# Nanobody edits against a Clostridium DUF6514 family protein

A histidine on a helix, with two acidic residues on the following turns, marked the site that this nanobody occupied on a DUF6514 family protein from Clostridium. Every structure and binding outcome described here was predicted by computation, not measured.

Target sequence: MLLNREVTTQYSHNSERKYIYRITEDLLDGIKEYGIEVIREDKSEGIITRCVREEVKHISSKKEWVFQILSILSRNEVSPIHLVDVIGEYMDSSSCLV

Starting nanobody: QVQLVESGGGLVQAGGSLRLSCAASGSTSGIEYVGWYRQAPGKQRELVATIFRGGSTMYADSVKGRFTISRDNAKNTVYLQMNSLKPEDTAVYYCRHAKDNGYTPLYYWGQGTQVTVSS

Predicted structure:
């Protein structure tokens, strides 16, 4: 299942932040692997003032595991600038979410 | 700049409890998540628990069900409640704050607080 989740948070009447979380896929040595892409768009006064993107490829061949990670990231509004840290510290090290 | 002060460490018998505190001061806007880490002698530093700005938490398998991370936003303080302590929990515990400064991640570490669990 490919997922695209969008989360919008308003900081004030005229300022908002939109996050886009996507599962991506490609091949690693002929095996389908899944990754995650995160985009953050900051708006102020209706104008996009910042746009940041990051992607981590080849997280796992197990789509359901990557989907659980995507759910954690989107629920917590994890910024793309922290994506590599969160994946590296928490998902590869067998951490558990409670 | 963010300044972090850890406290609450000490010596405790196995089965006991401690509560660690990590008080933050300075430019604390933009903190996205806070983690507690620990490092035992001769071992690599490992993640113990994380609390995100939205309130969700994550725990290492070795502490799940025994440790609880929480925060008090009015005091800019994050806590680690450690229950049912074991000798293998003996380590220096560090807090780390992750800040979103727009384009560049910033990470701030405390100096650490020693936790010693005797059998």
């Amino acid at each position: 299942m490919l997922l695209n989740r969008e989360v919008t948070t308003q900081y004030s009447h005229n300022s908002e932040r939109k996050y886009i979380y996507r599962i991506t896929e490609d091949l690693l040595d002929g095996i389908k692997e899944y990754g995650i892409e995160v985009i953050r768009e900051d708006k102020s006064e209706g104008i996009i003032t910042r746009c940041v993107r990051e992607e981590v490829k080849h997280i796992s061949s197990k789509k359901e595991w990557v989907f659980q990670i995507l759910s954690i990231l989107s629920r917590n509004e994890v910024s793309p600038i922290h994506l590599v840290d969160v994946i590296g510290e928490y998902m590869d090290s067998s951490s558990c979410l409670v | 700049q963010v300044q972090l002060v850890e406290s609450g460490g000490g010596l405790v018998q196995a089965g006991g409890s401690l509560r660690l505190s990590c008080a933050a001061s300075g430019s604390t806007s933009g903190i996205e998540y806070v983690g507690w880490y620990r490092q035992a002698p001769g071992k690599q530093r490992e993640l113990v628990a994380t609390i995100f700005r939205g309130g969700s938490t994550m725990y290492a398998d070795s502490v799940k069900g025994r440790f609880t991370i929480s925060r008090d936003n009015a005091k800019n303080t994050v806590y680690l409640q450690m229950n049912s302590l074991k000798p293998e929990d003996t380590a220096v515990y560090y807090c780390r704050h992750a800040k979103d400064n727009g384009y560049t991640p910033l990470y701030y570490w405390g100096q650490g607080t020693q936790v010693t669990v005797s059998s």

Residues were numbered sequentially along each chain, without an antibody numbering scheme. In the starting complex, CDR1 and CDR3 surrounded that histidine, target His82, and reached the acidic Asp85. CDR2 lay against target Asn76 through Val78, framework residues covered target Glu89, and CDR3 extended to target Arg17, Arg40 and Arg50.

## S56D

The CDR2 edit S56D was predicted to strengthen binding over the starting design. Binder Ser56 had formed a hydrogen bond with target Asn76. Aspartate preserved it and added a salt bridge to target Arg75, a plausible source of the gain, although new contacts also appeared elsewhere. The edit was carried forward.

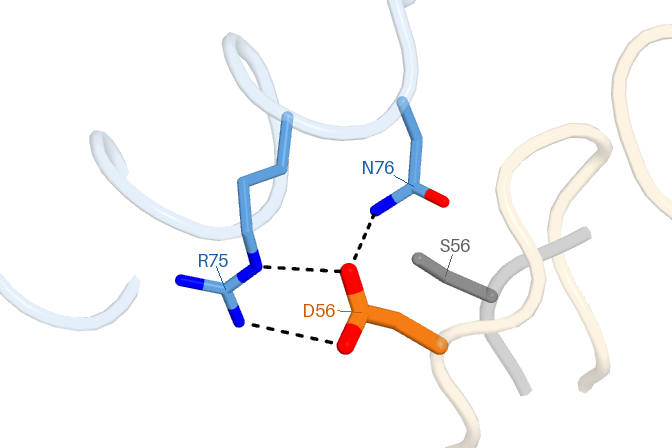
S56D beside target Arg75 and Asn76, with the old side chain in gray, the new one in orange and target residues in blue. These views use one predicted model apiece and draw its polar contacts as dashes; a bond that most other predictions lack is treated as absent in the text.

## R96H

With R96H in CDR3, predicted affinity fell sharply, and the edit was dropped. Binder Arg96 had formed salt bridges with target Asp85 and Glu89. Histidine, shorter and mostly uncharged, made no lasting contact, and binder Tyr33, Tyr37 and Thr50 lost hydrogen bonds to the same acids. This acidic patch appeared to need a long, positive partner.

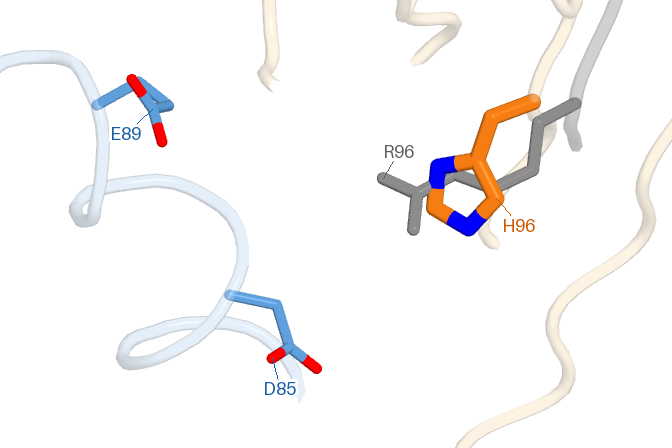
R96H with target Asp85 and Glu89.

## G54H

G54H in CDR2 left predicted affinity about level with the best design so far and was not retained. The binder's backbone hydrogen bond to target Asn76 survived, and the new ring rested against that residue. There was evidently room for a side chain, but the added contact brought no clear benefit.

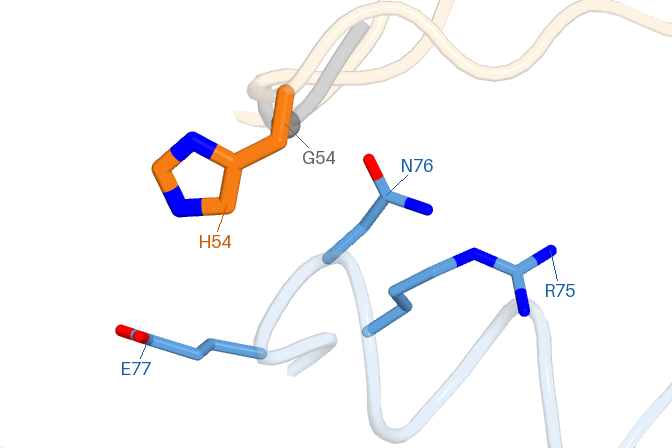
G54H near target Arg75, Asn76 and Glu77.

## Y103T

The design carrying Y103T in CDR3 was predicted to bind about as tightly as before. Binder Tyr103 had lain against target Arg50 and Val52, whereas the smaller threonine reached only Arg50. The aromatic ring therefore seemed to contribute little on this strand. With nothing gained, tyrosine stayed.

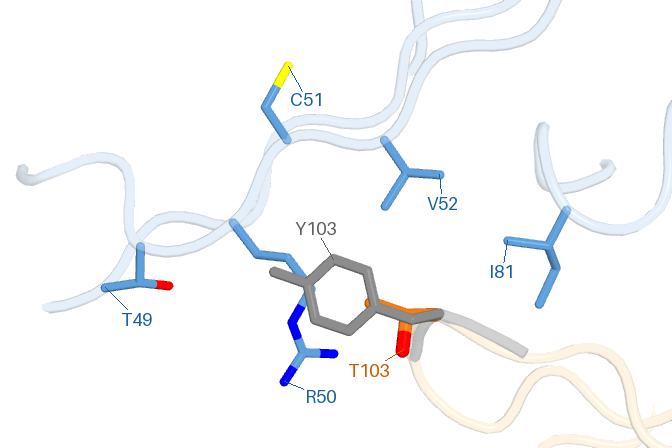
Y103T with target Thr49 through Val52 and Ile81.

## Y33R

Y33R in CDR1 was expected to enhance affinity and joined S56D in the best design so far. Binder Tyr33 had touched target His82 and Val86 and hydrogen-bonded to Asp85. Arginine kept the Val86 contact and formed a salt bridge with target Glu89. A second positive charge probably suited this acidic helix face, though other contacts also shifted, including a new hydrogen bond from binder Arg53 to target Tyr19.

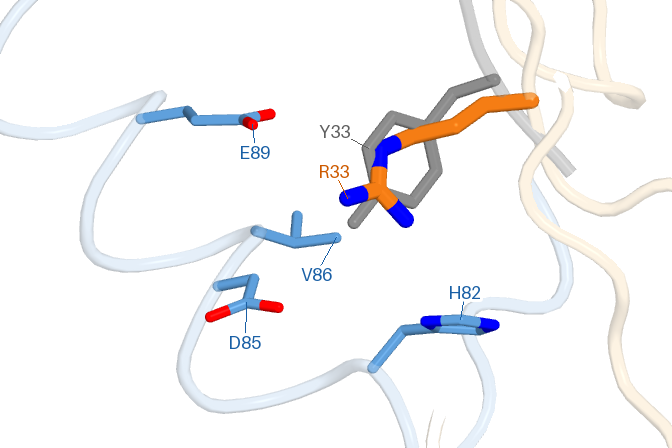
Y33R with target His82, Asp85, Val86 and Glu89.

## Y107F

Predicted affinity fell with Y107F in CDR3, so tyrosine was kept. Binder Tyr107 had hydrogen-bonded to target His82 and Asp85. Phenylalanine touched both but, lacking the hydroxyl, bonded to neither. Although contacts changed elsewhere too, the result suggested that these polar residues needed a hydrogen-bonding partner as well as a ring.

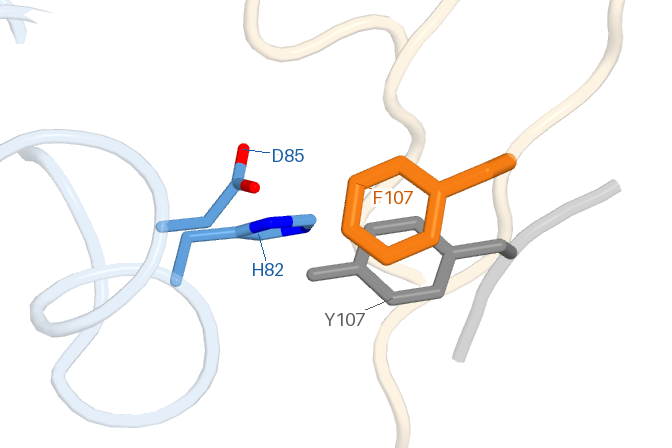
Y107F beside target His82 and Asp85.

## G55W

By the model, G55W in CDR2 made the nanobody far less likely to bind, and it was discarded. The backbone of binder Gly55 had hydrogen-bonded to target Asn76. Tryptophan only grazed that residue, the nanobody shifted, and binder Arg53 lost contacts with target Tyr19 and Glu77. The turn may have needed the small size or backbone freedom of glycine.

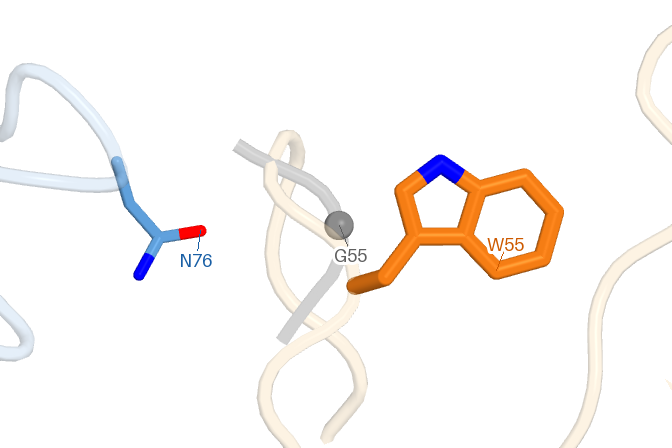
G55W next to target Asn76.

## P105W

P105W in CDR3 was predicted to weaken binding greatly and was set aside. Binder Pro105 had rested on target His82, and tryptophan touched Ile81 as well. However, hydrogen bonds from binder Arg53, Asp56 and Asp100 to target Tyr19, Asn76 and Arg17, respectively, were lost. Exchanging a rigid proline for a bulky ring may have disturbed how the loops sat.

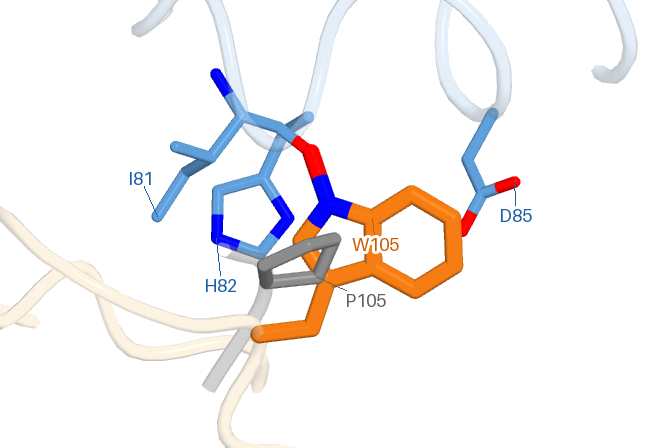
P105W with target Ile81, His82 and Asp85.

## G30N

Predicted affinity rose with G30N in CDR1, making G30N+Y33R+S56D the best design so far. Binder Gly30 had made no persistent contact, and asparagine only brushed target Tyr11 and Arg17. Such marginal contacts did not explain the improvement. An effect on the loop itself was possible, since asparagine allows less backbone freedom than glycine.

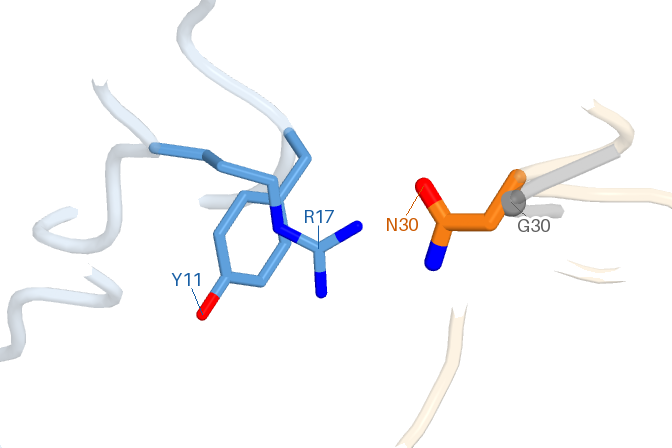
G30N near target Tyr11 and Arg17.

## N30R

At the same position, N30R was expected to reduce affinity, and asparagine remained. The longer arginine settled against target Tyr11, which asparagine had scarcely reached, but it also brought a positive charge close to target Arg17. Repulsion between the two arginines probably outweighed the added contact.

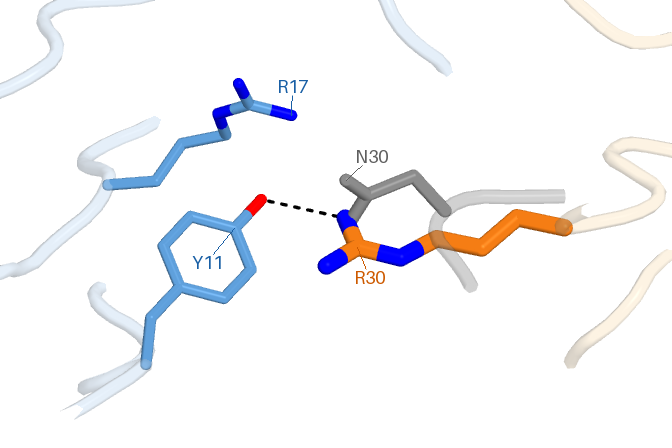
N30R with target Tyr11 and Arg17.

## L106N

L106N in CDR3 made no appreciable difference to predicted binding and was not adopted. Leucine and asparagine each made only glancing contact with target His82. That a hydrophobic and a polar side chain served equally was consistent with a position contributing little to the interface.

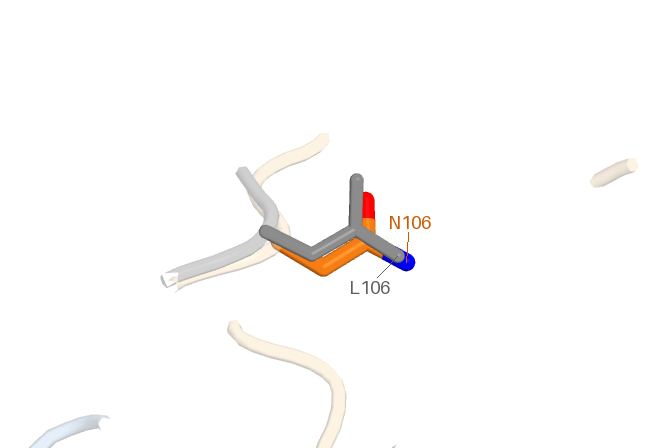
L106N, with no target residue close enough to be drawn.

## M58H

The design with M58H in CDR2 was predicted to bind much more weakly and was rejected. Binder Met58 had lain against target Glu89 and Tyr90. With histidine, the nanobody adopted a different pose, in which position 58 met target Ile31. The flexible, nonpolar methionine may have helped seat the nanobody in a way that a rigid, polar ring could not.

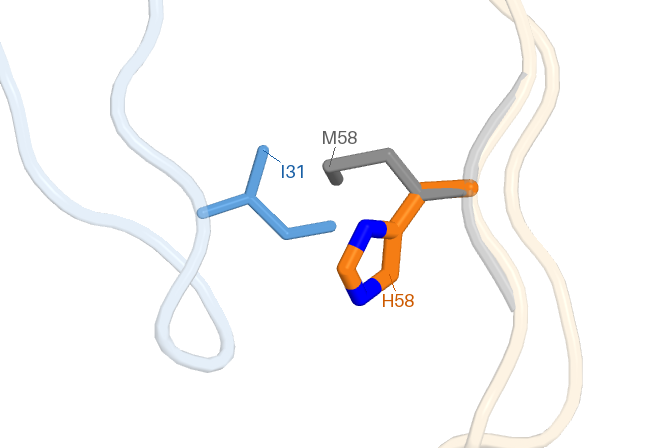
M58H with target Ile31, showing the old binder laid onto the new pose.

## E32D

E32D in CDR1 was predicted to weaken binding, so glutamate stayed. Binder Glu32 had touched target Val78 and His82 while hydrogen-bonding to the backbone of Ser79. Aspartate retained the charge, the hydrogen bond and the His82 contact but no longer reached Val78. The extra methylene of glutamate appeared to matter for the fit.

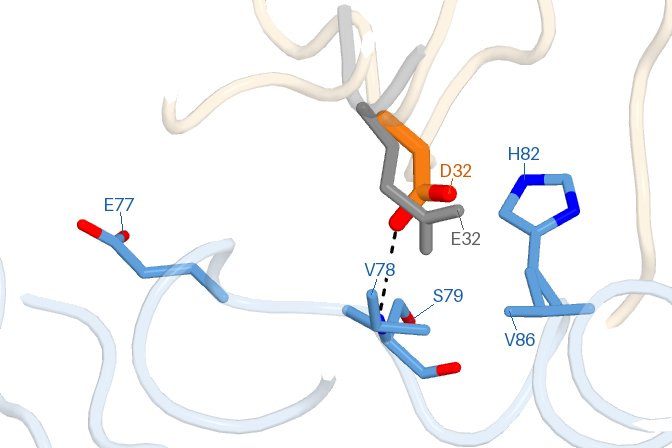
E32D with target Glu77, Val78, Ser79, His82 and Val86.

## N30Q

Predicted affinity held steady with N30Q in CDR1, and the best design so far kept asparagine. Glutamine made fuller contact with target Tyr11, to no evident advantage. Taken with the glycine and arginine designs, this suggested that a neutral amide of either length suited the position beside target Arg17.

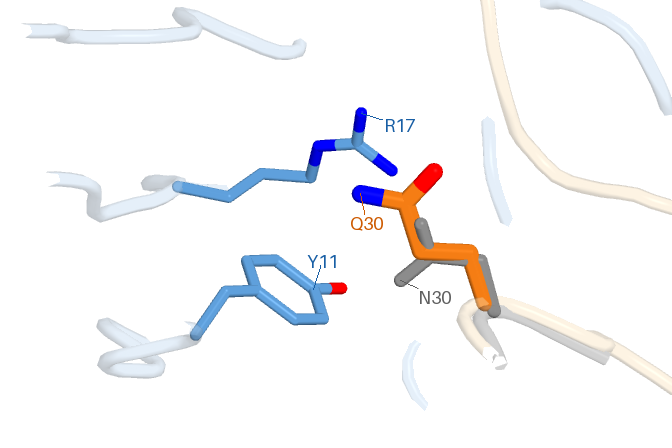
N30Q beside target Tyr11 and Arg17.

## D56S

D56S, which restored the starting CDR2 residue, left predicted binding essentially unchanged, and aspartate was retained. Serine gave up the salt bridge to target Arg75, kept both hydrogen bonds to Asn76 and touched target Leu97. The earlier advantage of aspartate thus did not recur with G30N+Y33R present, suggesting that its value depended on the rest of the interface.

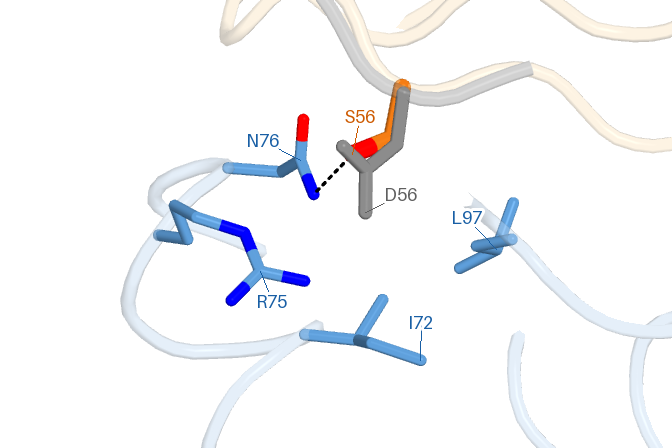
D56S with target Ile72, Arg75, Asn76 and Leu97.

## R96P

By the model, the design with R96P in CDR3 was far less likely to bind, and it went no further. Binder Arg96 had formed a salt bridge with target Glu89. The proline design could not be placed reliably on the target, so its contacts were unknown. Loss of the charge would fit the histidine result, and proline may also have distorted the base of the loop.

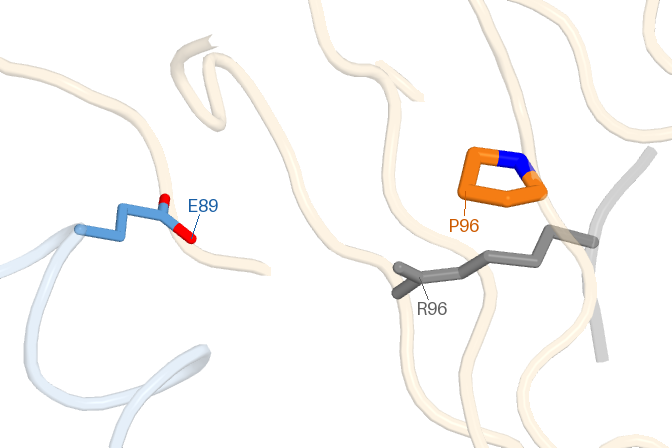
R96P with target Glu89.

## R53K

R53K in CDR2 was expected to reduce affinity and was not kept. Binder Arg53, despite lying near the like charge of target Arg17, had hydrogen-bonded to target Tyr19 and the backbone of Glu77. Lysine exchanged those bonds for a salt bridge with Glu77. The several hydrogen-bond donors of arginine seemed more useful here than charge alone.

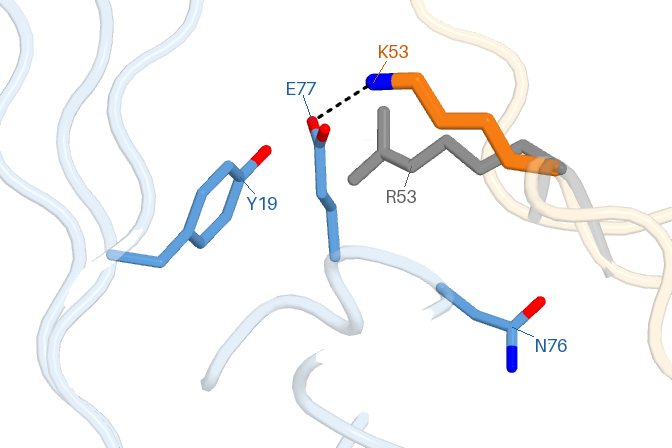
R53K near target Tyr19, Asn76 and Glu77.

## G102N

With G102N in CDR3, the nanobody was predicted to bind more weakly, so glycine remained. Asparagine preserved the backbone hydrogen bond to target Arg40 and added contact with Arg50, which did not account for the decline. Rearrangement elsewhere may have contributed: some contacts formed, but binder Glu32 and Arg53 lost hydrogen bonds to target Ser79 and Tyr19.

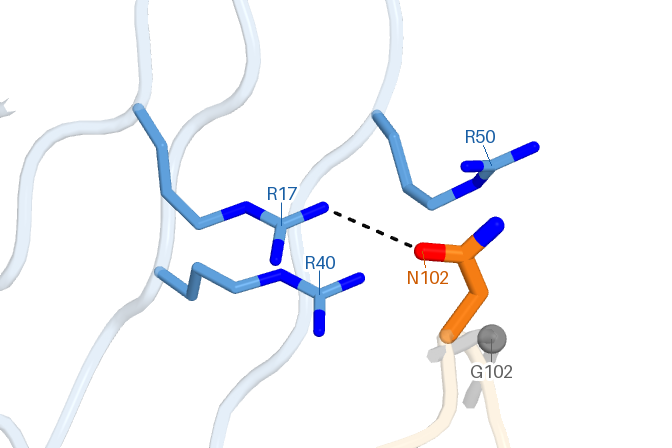
G102N with target Arg17, Arg40 and Arg50.

## R33Y

Predicted affinity fell steeply when R33Y restored the starting residue in CDR1, and arginine was kept. Tyrosine recovered its contact with target His82 and its hydrogen bond to Asp85, but the Glu89 salt bridge disappeared, as did the bond from binder Arg53 to target Tyr19. The exchange had thus favored arginine in both directions, with and without G30N.

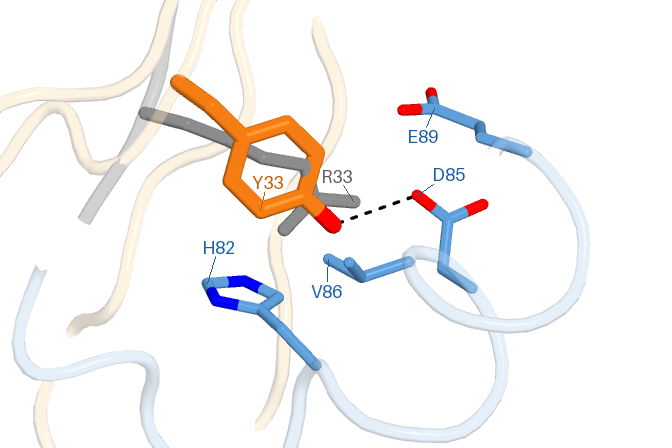
R33Y with target His82, Asp85, Val86 and Glu89.

## The final design and what the predictions favored

The best design overall carried G30N+Y33R+S56D and was predicted to bind much more tightly than the starting nanobody, with a confidently modelled interface.

Final sequence: QVQLVESGGGLVQAGGSLRLSCAASGSTSNIERVGWYRQAPGKQRELVATIFRGGDTMYADSVKGRFTISRDNAKNTVYLQMNSLKPEDTAVYYCRHAKDNGYTPLYYWGQGTQVTVSS

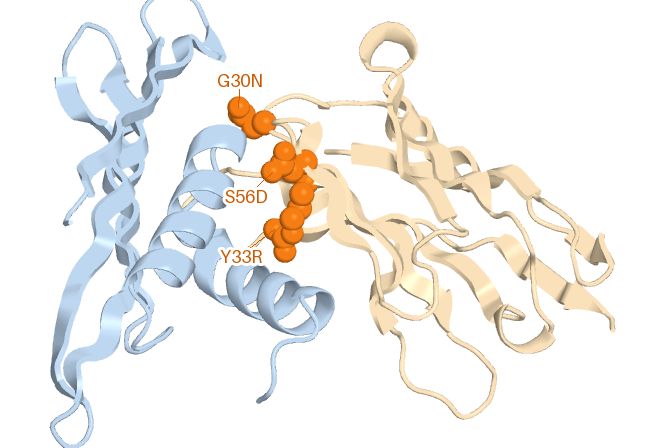
The whole final complex, with the target in pale blue, the binder in pale orange and the side chains of G30N+Y33R+S56D as orange spheres.

The predictions most clearly favored long, positive side chains facing the target's acidic helix, with binder Arg33 and Arg96 both paired with target Glu89. Beside them, they favored the flexible, nonpolar binder Met58 against target Glu89 and Tyr90. Around target His82 and the preceding loop, details of reach and hydrogen bonding appeared to count: binder Glu32, Arg53 and Tyr107 each outperformed a close chemical relative.

At binder position 30, a neutral amide was preferred. Position 56 accepted aspartate or serine in the final background, both bonding to target Asn76, and positions 54, 103 and 106 each tolerated the one substitution tried. Binder Asp100 formed salt bridges with target Arg17 and Arg40, but its importance was not tested.

The predictions argued against removing either arginine at the acidic helix, putting a positive charge at binder position 30 or histidine at 58, and replacing binder Gly55, Gly102 or Pro105 with the larger residues tried. Added contact at one position was no guarantee of higher predicted affinity, particularly when hydrogen bonds were lost elsewhere.